Scientist: The target is a fumarylacetoacetase-like C-terminal domain-containing protein from bacteria: MVRVCTIGDLINRGKFSEETFLRVFDFLESHNLWDHHLLRERFQPLAPILRPGKIIALGLNYTGHAQESEKPVPEEPILFTKTSSTVIGPEQPICIPEGVGRVDHELELAVIIGKTAKKIPKESALDVVAGYTVFNDVTARAMQWQDIEAKLPWYRSKNFDTFGPMGPCLLTKKEVGFPIELEMELRVNGETRQKANSREMVFDIPSIIAYITRWITLEPGDVIATGTPEGISEIHPGDVVEAEIEKIGILRNRVESSGSPN

The starting nanobody is: ELQLVESGGGLVQAGGSLTVSCAASGFTVSESITGWSRQAPGKERELVAGIFYDGGAMYADTVKGRFTISRDNAKNTLYLQMNSLKPEDTAMYYCARALDAEFFFRGYGYWGQGTQVTVSG

Co-folded model of the target and the binder:
């Protein structure tokens, strides 16, 4: 039996427009029902959005400390997909198949879309945001290198089941404001591996939304994973990964192997 | 100012061994993804080996088992030990640095001037 107590869980039960979300929020407020719907005890939490219509992820968005390169650095972010089948919530295991090689964590701030948007200008981009959550863009790194070397898409290395942890909850855009400057830290077995602030993004969230909506319609419940800072490292079965973003909380997942013997 | 200075190249007989090194300044090698690429005459530059923040190493299939990347954090220096060298390994070898793995694998980042390795026979 699952008890629902957060606005994030209400959004996660289906694709919600921001208007639908706000109507539920207004109902709870006007009838003074907040305390009756908050859980005070532990429960098994779910991802804020269990089945996003799409997850658009960015590569190369935390390279603002990069030095001059002999090879031209792209002027635009690289977009790729995390499939909805990757998504797991807090406390669900990251499962690493045998033989996949090196697998890394990637701490990312994720944007949850609340309104349909196409060709939206940068100045209005935050109007379509419902809120923010933590995303771990788990990557089969050895496989990724093979695919890049062969000039293949960034697809299979990003999209094993469980390689998209998301949560622990949704932080509404009202609680964050602008500029969006949140401390970010990922720990493996208590040891810090990634540490940064979201202000370090090369393309900020309004710019990312404006860029995407030039070609791709965003819909309520869509997720944008905004890139990972430096400090990526390998994870192994038996590890505990804690991905933390200021005001959002800690997304905690243990790492397990697939196909464990009896 | 970021600098990567390769050294230790030279002429070696097929089947032989050679170690090239890369002295880094302007950044700490353990706080970056670093590695080696090479460019043979008439060919595109290719990534040969990389070493990550956590010290984990990865290799191109063409050199796996023969080459070993390492770093000496106290000297801020990166090494490539090349064993069982083949004429096909003849190339200019470049030290490389990037802050992002996907940049690194695509050949973006900062590169040194290179050191020539020539394998005869």
């Amino acid at each position: 039996m699952v008890r629902v107590c957060t606005i994030g869980d209400l959004i996660n039960r289906g694709k919600f427009s921001e208007e639908t979300f706000l109507r539920v929020f207004d109902f709870l407020e006007s009838h003074n029902l907040w305390d009756h719907h908050l859980l005070r005890e532990r429960f098994q939490p779910l991802a804020p959005i269990l089945r996003p219509g799409k997850i658009i992820a960015l590569g190369l968005n935390y390279t603002g400390h990069a030095q001059e390169s002999e090879k031209p650095v792209p002027e635009e972010p690289i977009l790729f997909t995390k499939t909805s089948s990757t998504v797991i919530g807090p406390e669900q295991p990251i499962c690493i198949p045998e033989g996949v090689g090196r697998v890394d964590h990637e701490l990312e701030l994720a944007v949850i879309i609340g309104k349909t948007a196409k060709k939206i200008p940068k100045e209005s981009a935050l109007d379509v945001v419902a809120g923010y959550t933590v995303f771990n863009d788990v990557t089969a790194r050895a496989m990724q290198w093979q695919d890049i070397e062969a000039k293949l898409p960034w697809y299979r290395s990003k999209n094993f089941d469980t390689f998209g942890p998301m949560g622990p909850c949704l932080l509404t855009k009202k609680e964050v404001g602008f500029p969006i400057e949140l401390e970010m830290e990922l720990r493996v077995n208590g040891e810090t591996r990634q540490k940064a602030n979201s202000r370090e993004m090369v393309f900020d969230i309004p710019s990312i939304i404006a860029y995407i909506t030039r070609w791709i319609t965003l819909e309520p419940g869509d997720v944008i994973a905004t890139g990972t800072p430096e400090g990526i490292s390998e994870i192994h079965p038996g590890d505990v990964v804690e991905a933390e973003i200021e005001k959002i909380g800690i997304l905690r997942n243990r790492v397990e192997s697939s196909g464990s013997p009896n | 100012e970021l600098q990567l200075v390769e050294s230790g190249g030279g002429l070696v007989q097929a089947g032989g061994s050679l170690t090239v090194s890369c002295a880094a300044s302007g950044f700490t090698v353990s706080e970056s993804i670093t590695g080696w690429s090479r460019q043979a005459p008439g060919k595109e530059r290719e990534l040969v080996a990389g070493i990550f923040y956590d010290g984990g190493a990865m290799y191109a299939d063409t050199v796996k088992g023969r080459f070993t990347i390492s770093r000496d954090n106290a000297k801020n220096t990166l090494y490539l030990q090349m064993n069982s060298l083949k004429p096909e390994d003849t190339a200019m070898y470049y030290c490389a640095r990037a802050l992002d793995a996907e940049f690194f694998f695509r050949g973006y980042g900062y590169w040194g001037q290179g050191t020539q390795v020539t394998v005869s026979g």

Colleague: All structures and binding effects here are computed predictions, not measurements.

Scientist: With each chain numbered sequentially, the first step is G to L at binder position 109, in CDR3, where the backbone hydrogen-bonds to target S69. Is it worth it?

Colleague: Not for binding; no change is expected. Leucine loses that bond and only grazes target P72, so the bond seems dispensable. The starting design remains the reference, the best so far, on which each mutation is made.

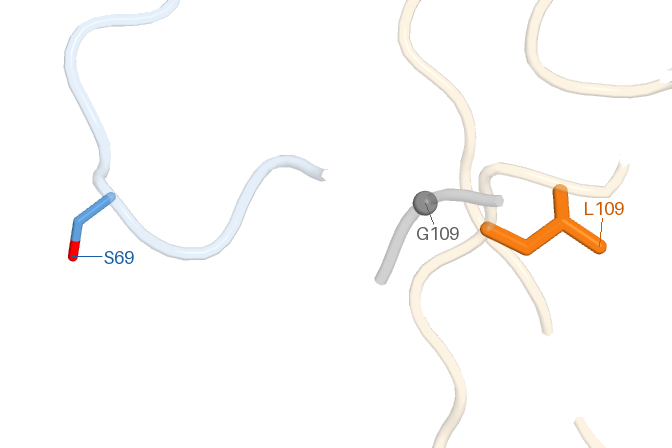
G to L at position 109 near target S69, with the old residue gray, the new orange and the target's residues blue. Each close-up shows one of several predicted models, with close polar atoms joined by dashes; a bond that most other predictions lack is treated as absent in the text.

Scientist: Binder Y108, in CDR3, lies along the target loop from K71 to P74. Does binding get worse or better with Y to F at position 108?

Colleague: Most likely neither, by the prediction. Phenylalanine keeps only target K71, while binder R97 gains a salt bridge to target E68, which may compensate.

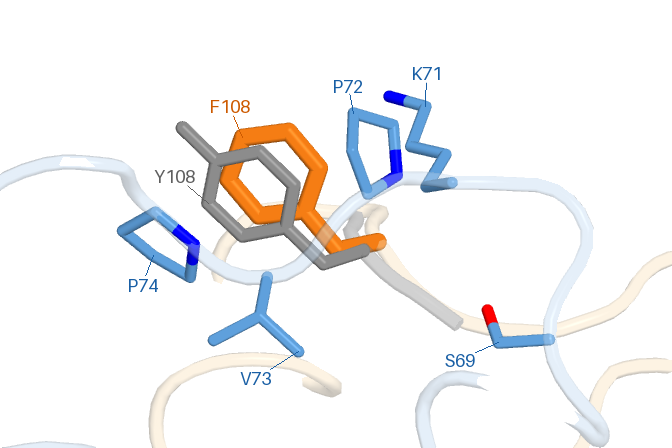
Y to F at position 108, beside target K71, P72, V73 and P74.

Scientist: In CDR2, M58 nestles against target R102, R141, A142 and W145. Tighter or looser after M to A at position 58?

Colleague: Looser, in the prediction. Alanine reaches only W145, and is probably too short to fill the space between those target residues.

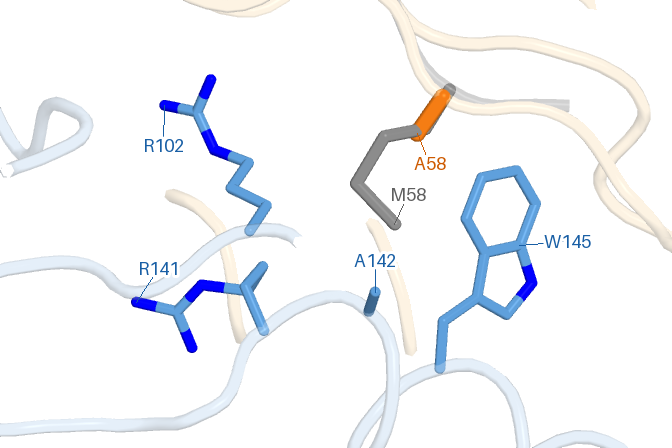
M to A at position 58, with target R102, R141, A142 and W145.

Scientist: I'm thinking about F to V at position 105, in CDR3. The ring rests on R141, W145 and I148 of a target helix. Worth it?

Colleague: Probably not; binding is predicted to fall. Valine touches target Q144 and I148 but loses R141 and W145, and binder E102 loses its hydrogen bond to Q144. A broad ring seems to cover this helix better.

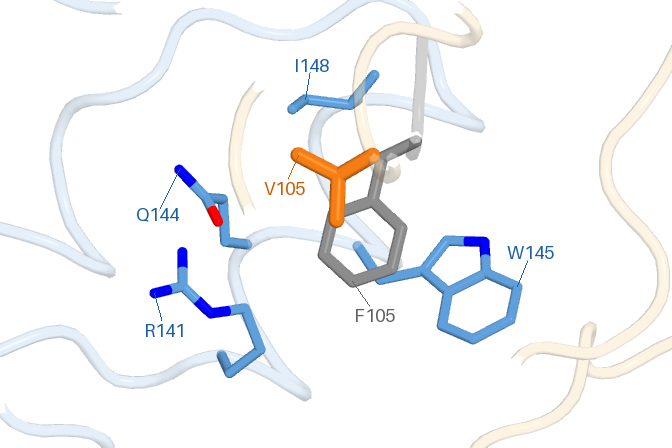
F to V at position 105, with target R141, Q144, W145 and I148.

Scientist: D100 in CDR3 contacts target T63. Is binding better or worse with D to S at position 100?

Colleague: Neither is expected. Serine just brushes target L60, and binder E102 gains a salt bridge to target R141. The charge at position 100 appears unnecessary here.

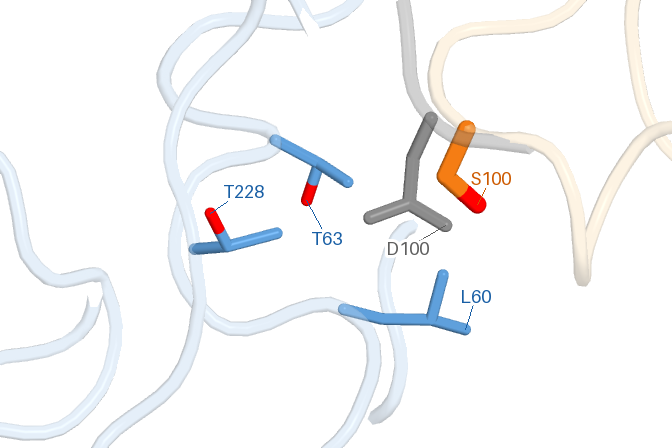
D to S at position 100, near target L60, T63 and T228.

Scientist: F103 in CDR3 sits against target L60, T63 and V73. Tighter or looser after F to I at position 103?

Colleague: Neither, really, as modelled. Isoleucine retains only L60, and the bridge from binder E102 to target R141 appears again. A smaller hydrophobic side chain may suffice against these loops.

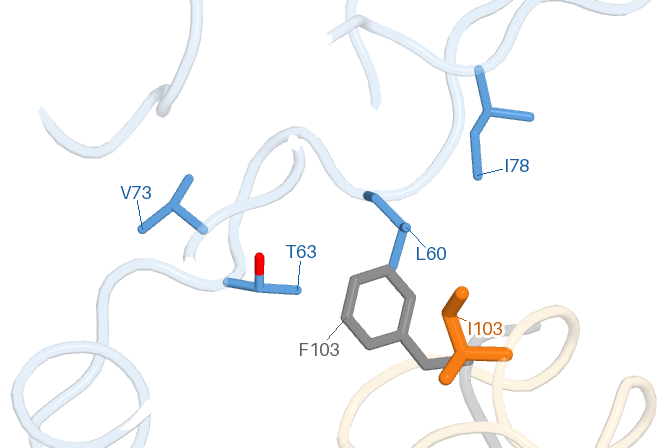
F to I at position 103, among target L60, T63, V73 and I78.

Scientist: Back to the binder tyrosine lying along target K71 to P74. Is Y to R at position 108 worth making?

Colleague: Not for binding, which is predicted to stay level. Arginine finds no lasting contact with the target, suggesting that the ring's packing adds little in this design.

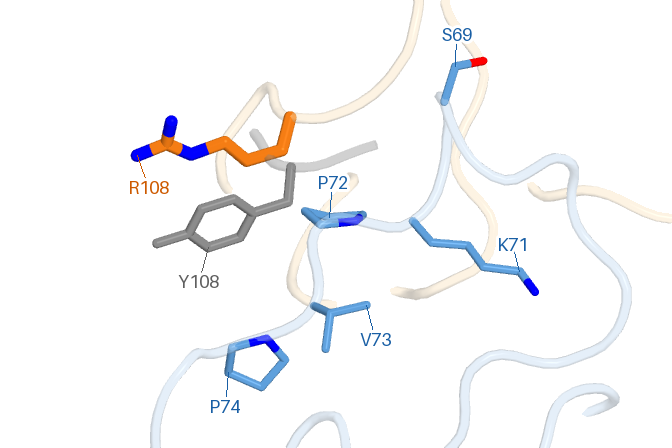
Y to R at position 108, beside target K71, P72, V73 and P74.

Scientist: L99 in CDR3 only skims target A66 and E230. Does L to H at position 99 make binding worse or better?

Colleague: Most likely neither, the prediction says. Histidine meets target T63 and hydrogen-bonds to E230, but binder F52 and Y53 both lose target I232. The gains and losses may cancel.

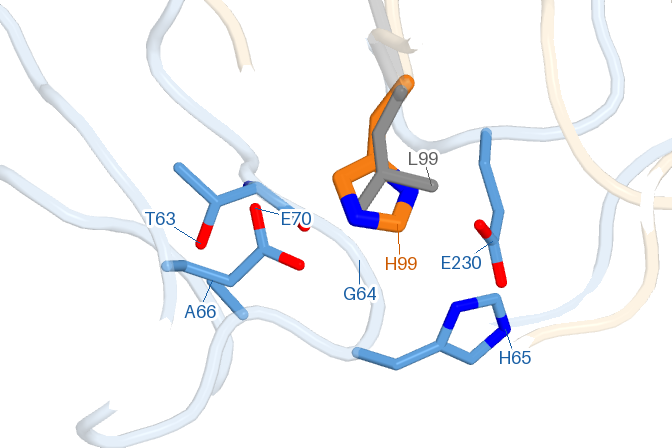
L to H at position 99, with target T63, A66 and E230.

Scientist: What about F to R at position 105, replacing the ring on target R141, W145 and I148? Tighter or looser?

Colleague: Much looser, by the prediction. The complex cannot be modelled reliably, so there are no contacts to interpret. Plausibly, a positive charge is ill suited to a hydrophobic patch beside target R141.

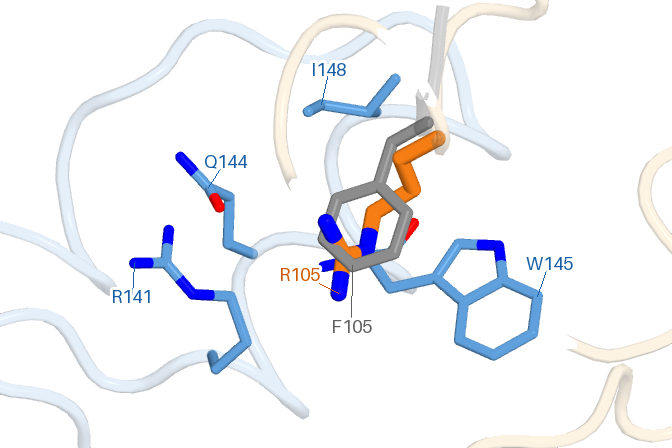
F to R at position 105, laid onto the reference pose, with target R141, Q144, W145 and I148.

Scientist: Y53 in CDR2 covers target E230, G231 and I232. Is Y to F at position 53 worthwhile?

Colleague: No change in binding is expected. Phenylalanine holds on to G231 alone, so the hydroxyl and the wider contact with this loop seem optional.

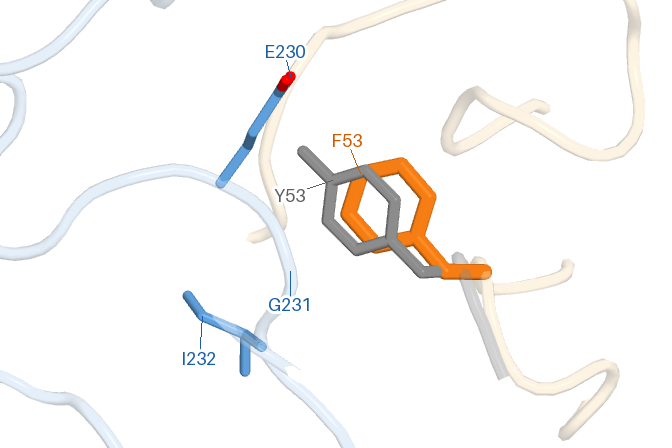
Y to F at position 53, against target E230, G231 and I232.

Scientist: Take the binder methionine among target R102, R141, A142 and W145 again. Worse or better with M to R at position 58?

Colleague: Far worse, according to the prediction. No trustworthy bound arrangement emerges. Repulsion from target R102 and R141 is a reasonable guess, though no contacts confirm it.

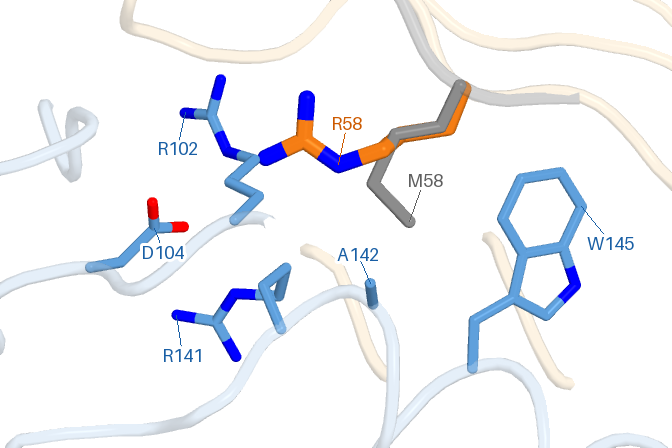
M to R at position 58, laid onto the reference pose, with target R102, D104, R141, A142 and W145.

Scientist: And M to E at position 58, where methionine touches those two target arginines? Tighter or looser?

Colleague: Looser, as computed. Glutamate contacts target R102, A142 and W145, but loses R141 and forms no salt bridge. Taken with alanine and arginine, this suggests that the site prefers a long, uncharged side chain.

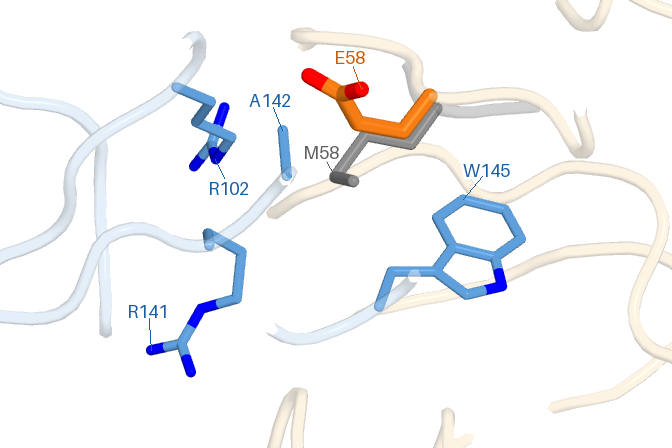
M to E at position 58, with target R102, R141, A142 and W145.

Scientist: The next step is L to V at position 99, where leucine lightly touches target A66 and E230. Worth it?

Colleague: Not for binding; the prediction is about the same, and the starting design is still the reference. Valine makes only glancing contact with target H65 and E230. With histidine also tolerated, the position looks permissive.

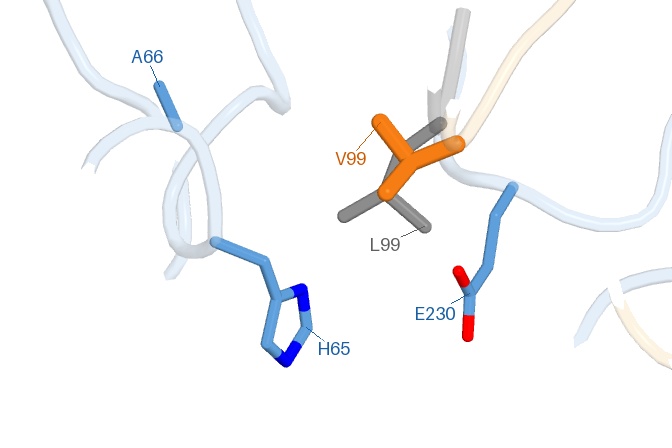
L to V at position 99, near target H65, A66 and E230.

Scientist: E102 in CDR3 forms a salt bridge with target K158, hydrogen-bonds to Q144 and leans on W154, close to the target's negative E106. Is binding worse or better with E to D at position 102?

Colleague: Better, most likely, and this predicted gain makes it the reference. Aspartate keeps those partners and adds a salt bridge to target R141, while binder D100 gains a hydrogen bond to the backbone of target L60. The shorter side chain may seat its charge better between R141 and K158, despite target E106 and D137 nearby. The R141 bridge alone may not explain it, since glutamate also makes it in some neutral steps.

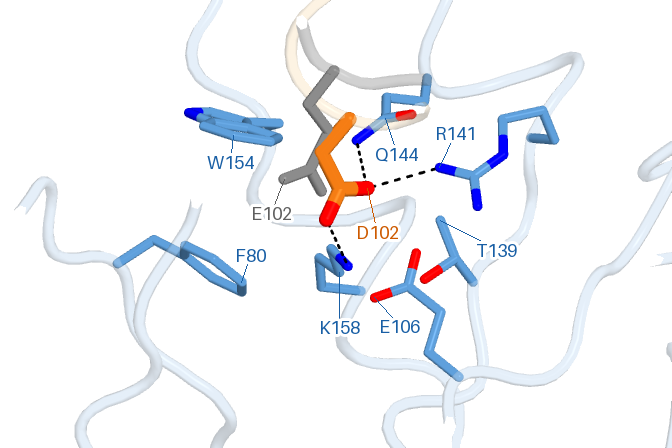
E to D at position 102, among target E106, R141, Q144, W154 and K158.

Scientist: In this reference, F104 in CDR3 has no stable contact with the target. Tighter or looser after F to G at position 104?

Colleague: Tighter, the prediction says, so G104 joins D102 in the reference. Glycine merely grazes target W145 and I148, but binder I33 now meets W145, D102 packs against target Q144, and binder Y110 hydrogen-bonds to the backbone of target E70. Removing bulk, or freeing the backbone, may let the loop settle more closely.

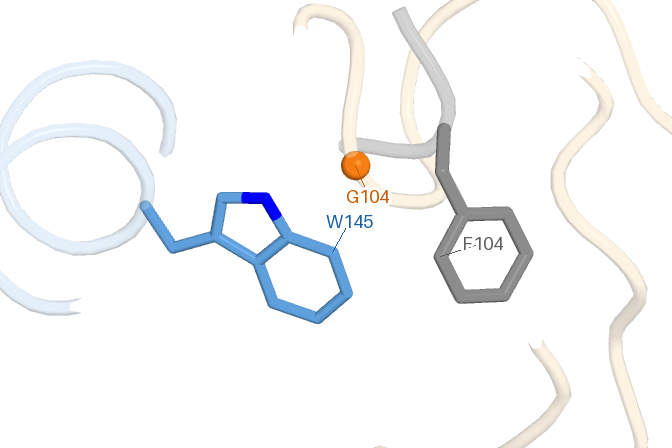
F to G at position 104, near target W145.

Scientist: R106 in CDR3 now lies against target I148 and forms a salt bridge with E149. Is R to G at position 106 worth it?

Colleague: Probably not; weaker binding is predicted. Glycine gives up both contacts, and binder D100 loses its bond to target L60. Lost contacts and a floppier loop could both contribute.

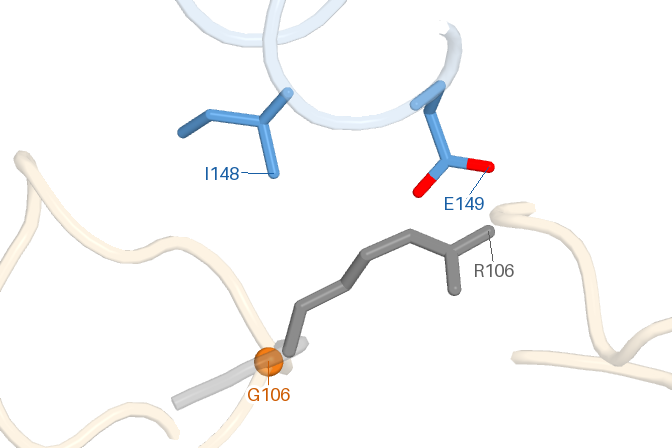
R to G at position 106, with target I148 and E149.

Scientist: From the same arginine on target I148 and E149, does R to Q at position 106 make binding worse or better?

Colleague: Most likely neither, as modelled, so arginine stays. Glutamine still touches I148 and hydrogen-bonds to E149. Reach and a polar tip seem to matter more than charge.

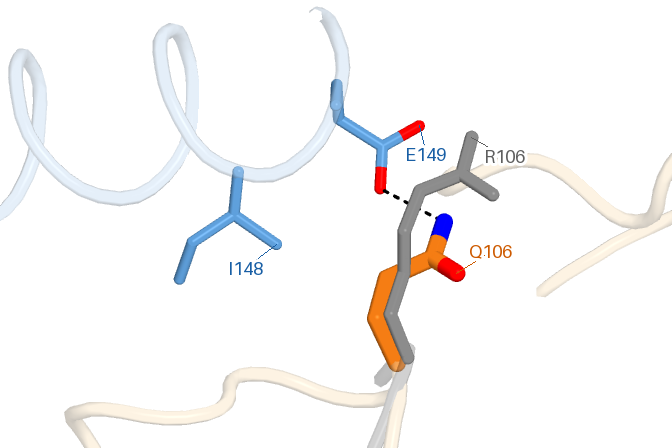
R to Q at position 106, with target I148 and E149.

Scientist: Which design is best overall?

Colleague: The one carrying E to D at position 102 and F to G at position 104. It is predicted to bind far better than the start, with a confidently modelled interface: ELQLVESGGGLVQAGGSLTVSCAASGFTVSESITGWSRQAPGKERELVAGIFYDGGAMYADTVKGRFTISRDNAKNTLYLQMNSLKPEDTAMYYCARALDADFGFRGYGYWGQGTQVTVSG

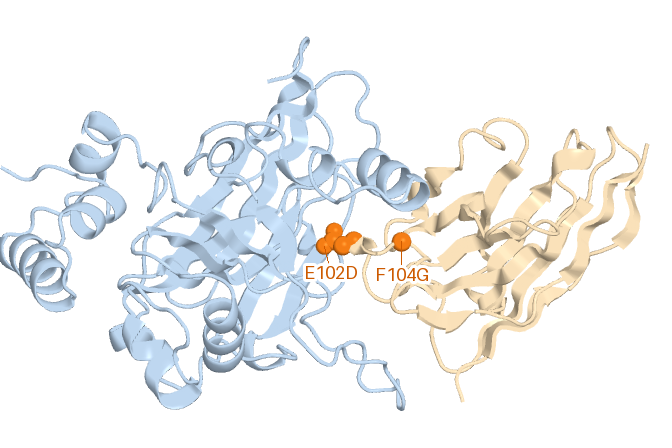
The final complex, with the target pale blue, the binder pale orange and the mutated positions 102 and 104 as orange spheres.

Scientist: So what does this target want from a binder?

Colleague: The predictions favor hydrophobic cover around W145 on the target helix, supplied by a long, uncharged side chain like methionine at binder position 58 and an aromatic ring at 105. They favor a short acid at 102, between target R141 and K158, and glycine over phenylalanine at 104, at least alongside that acid. Binder position 106 does best with a long polar side chain, arginine or glutamine, reaching target I148 and E149.

Binder positions 53, 99, 100, 103, 108 and 109, which face target loops, tolerate the mutations tried on the starting design, without predicted gain. The predictions argue against shrinking 58 or 105, putting an acid at 58 or stripping the side chain from 106, and most strongly against arginine at 58 or 105.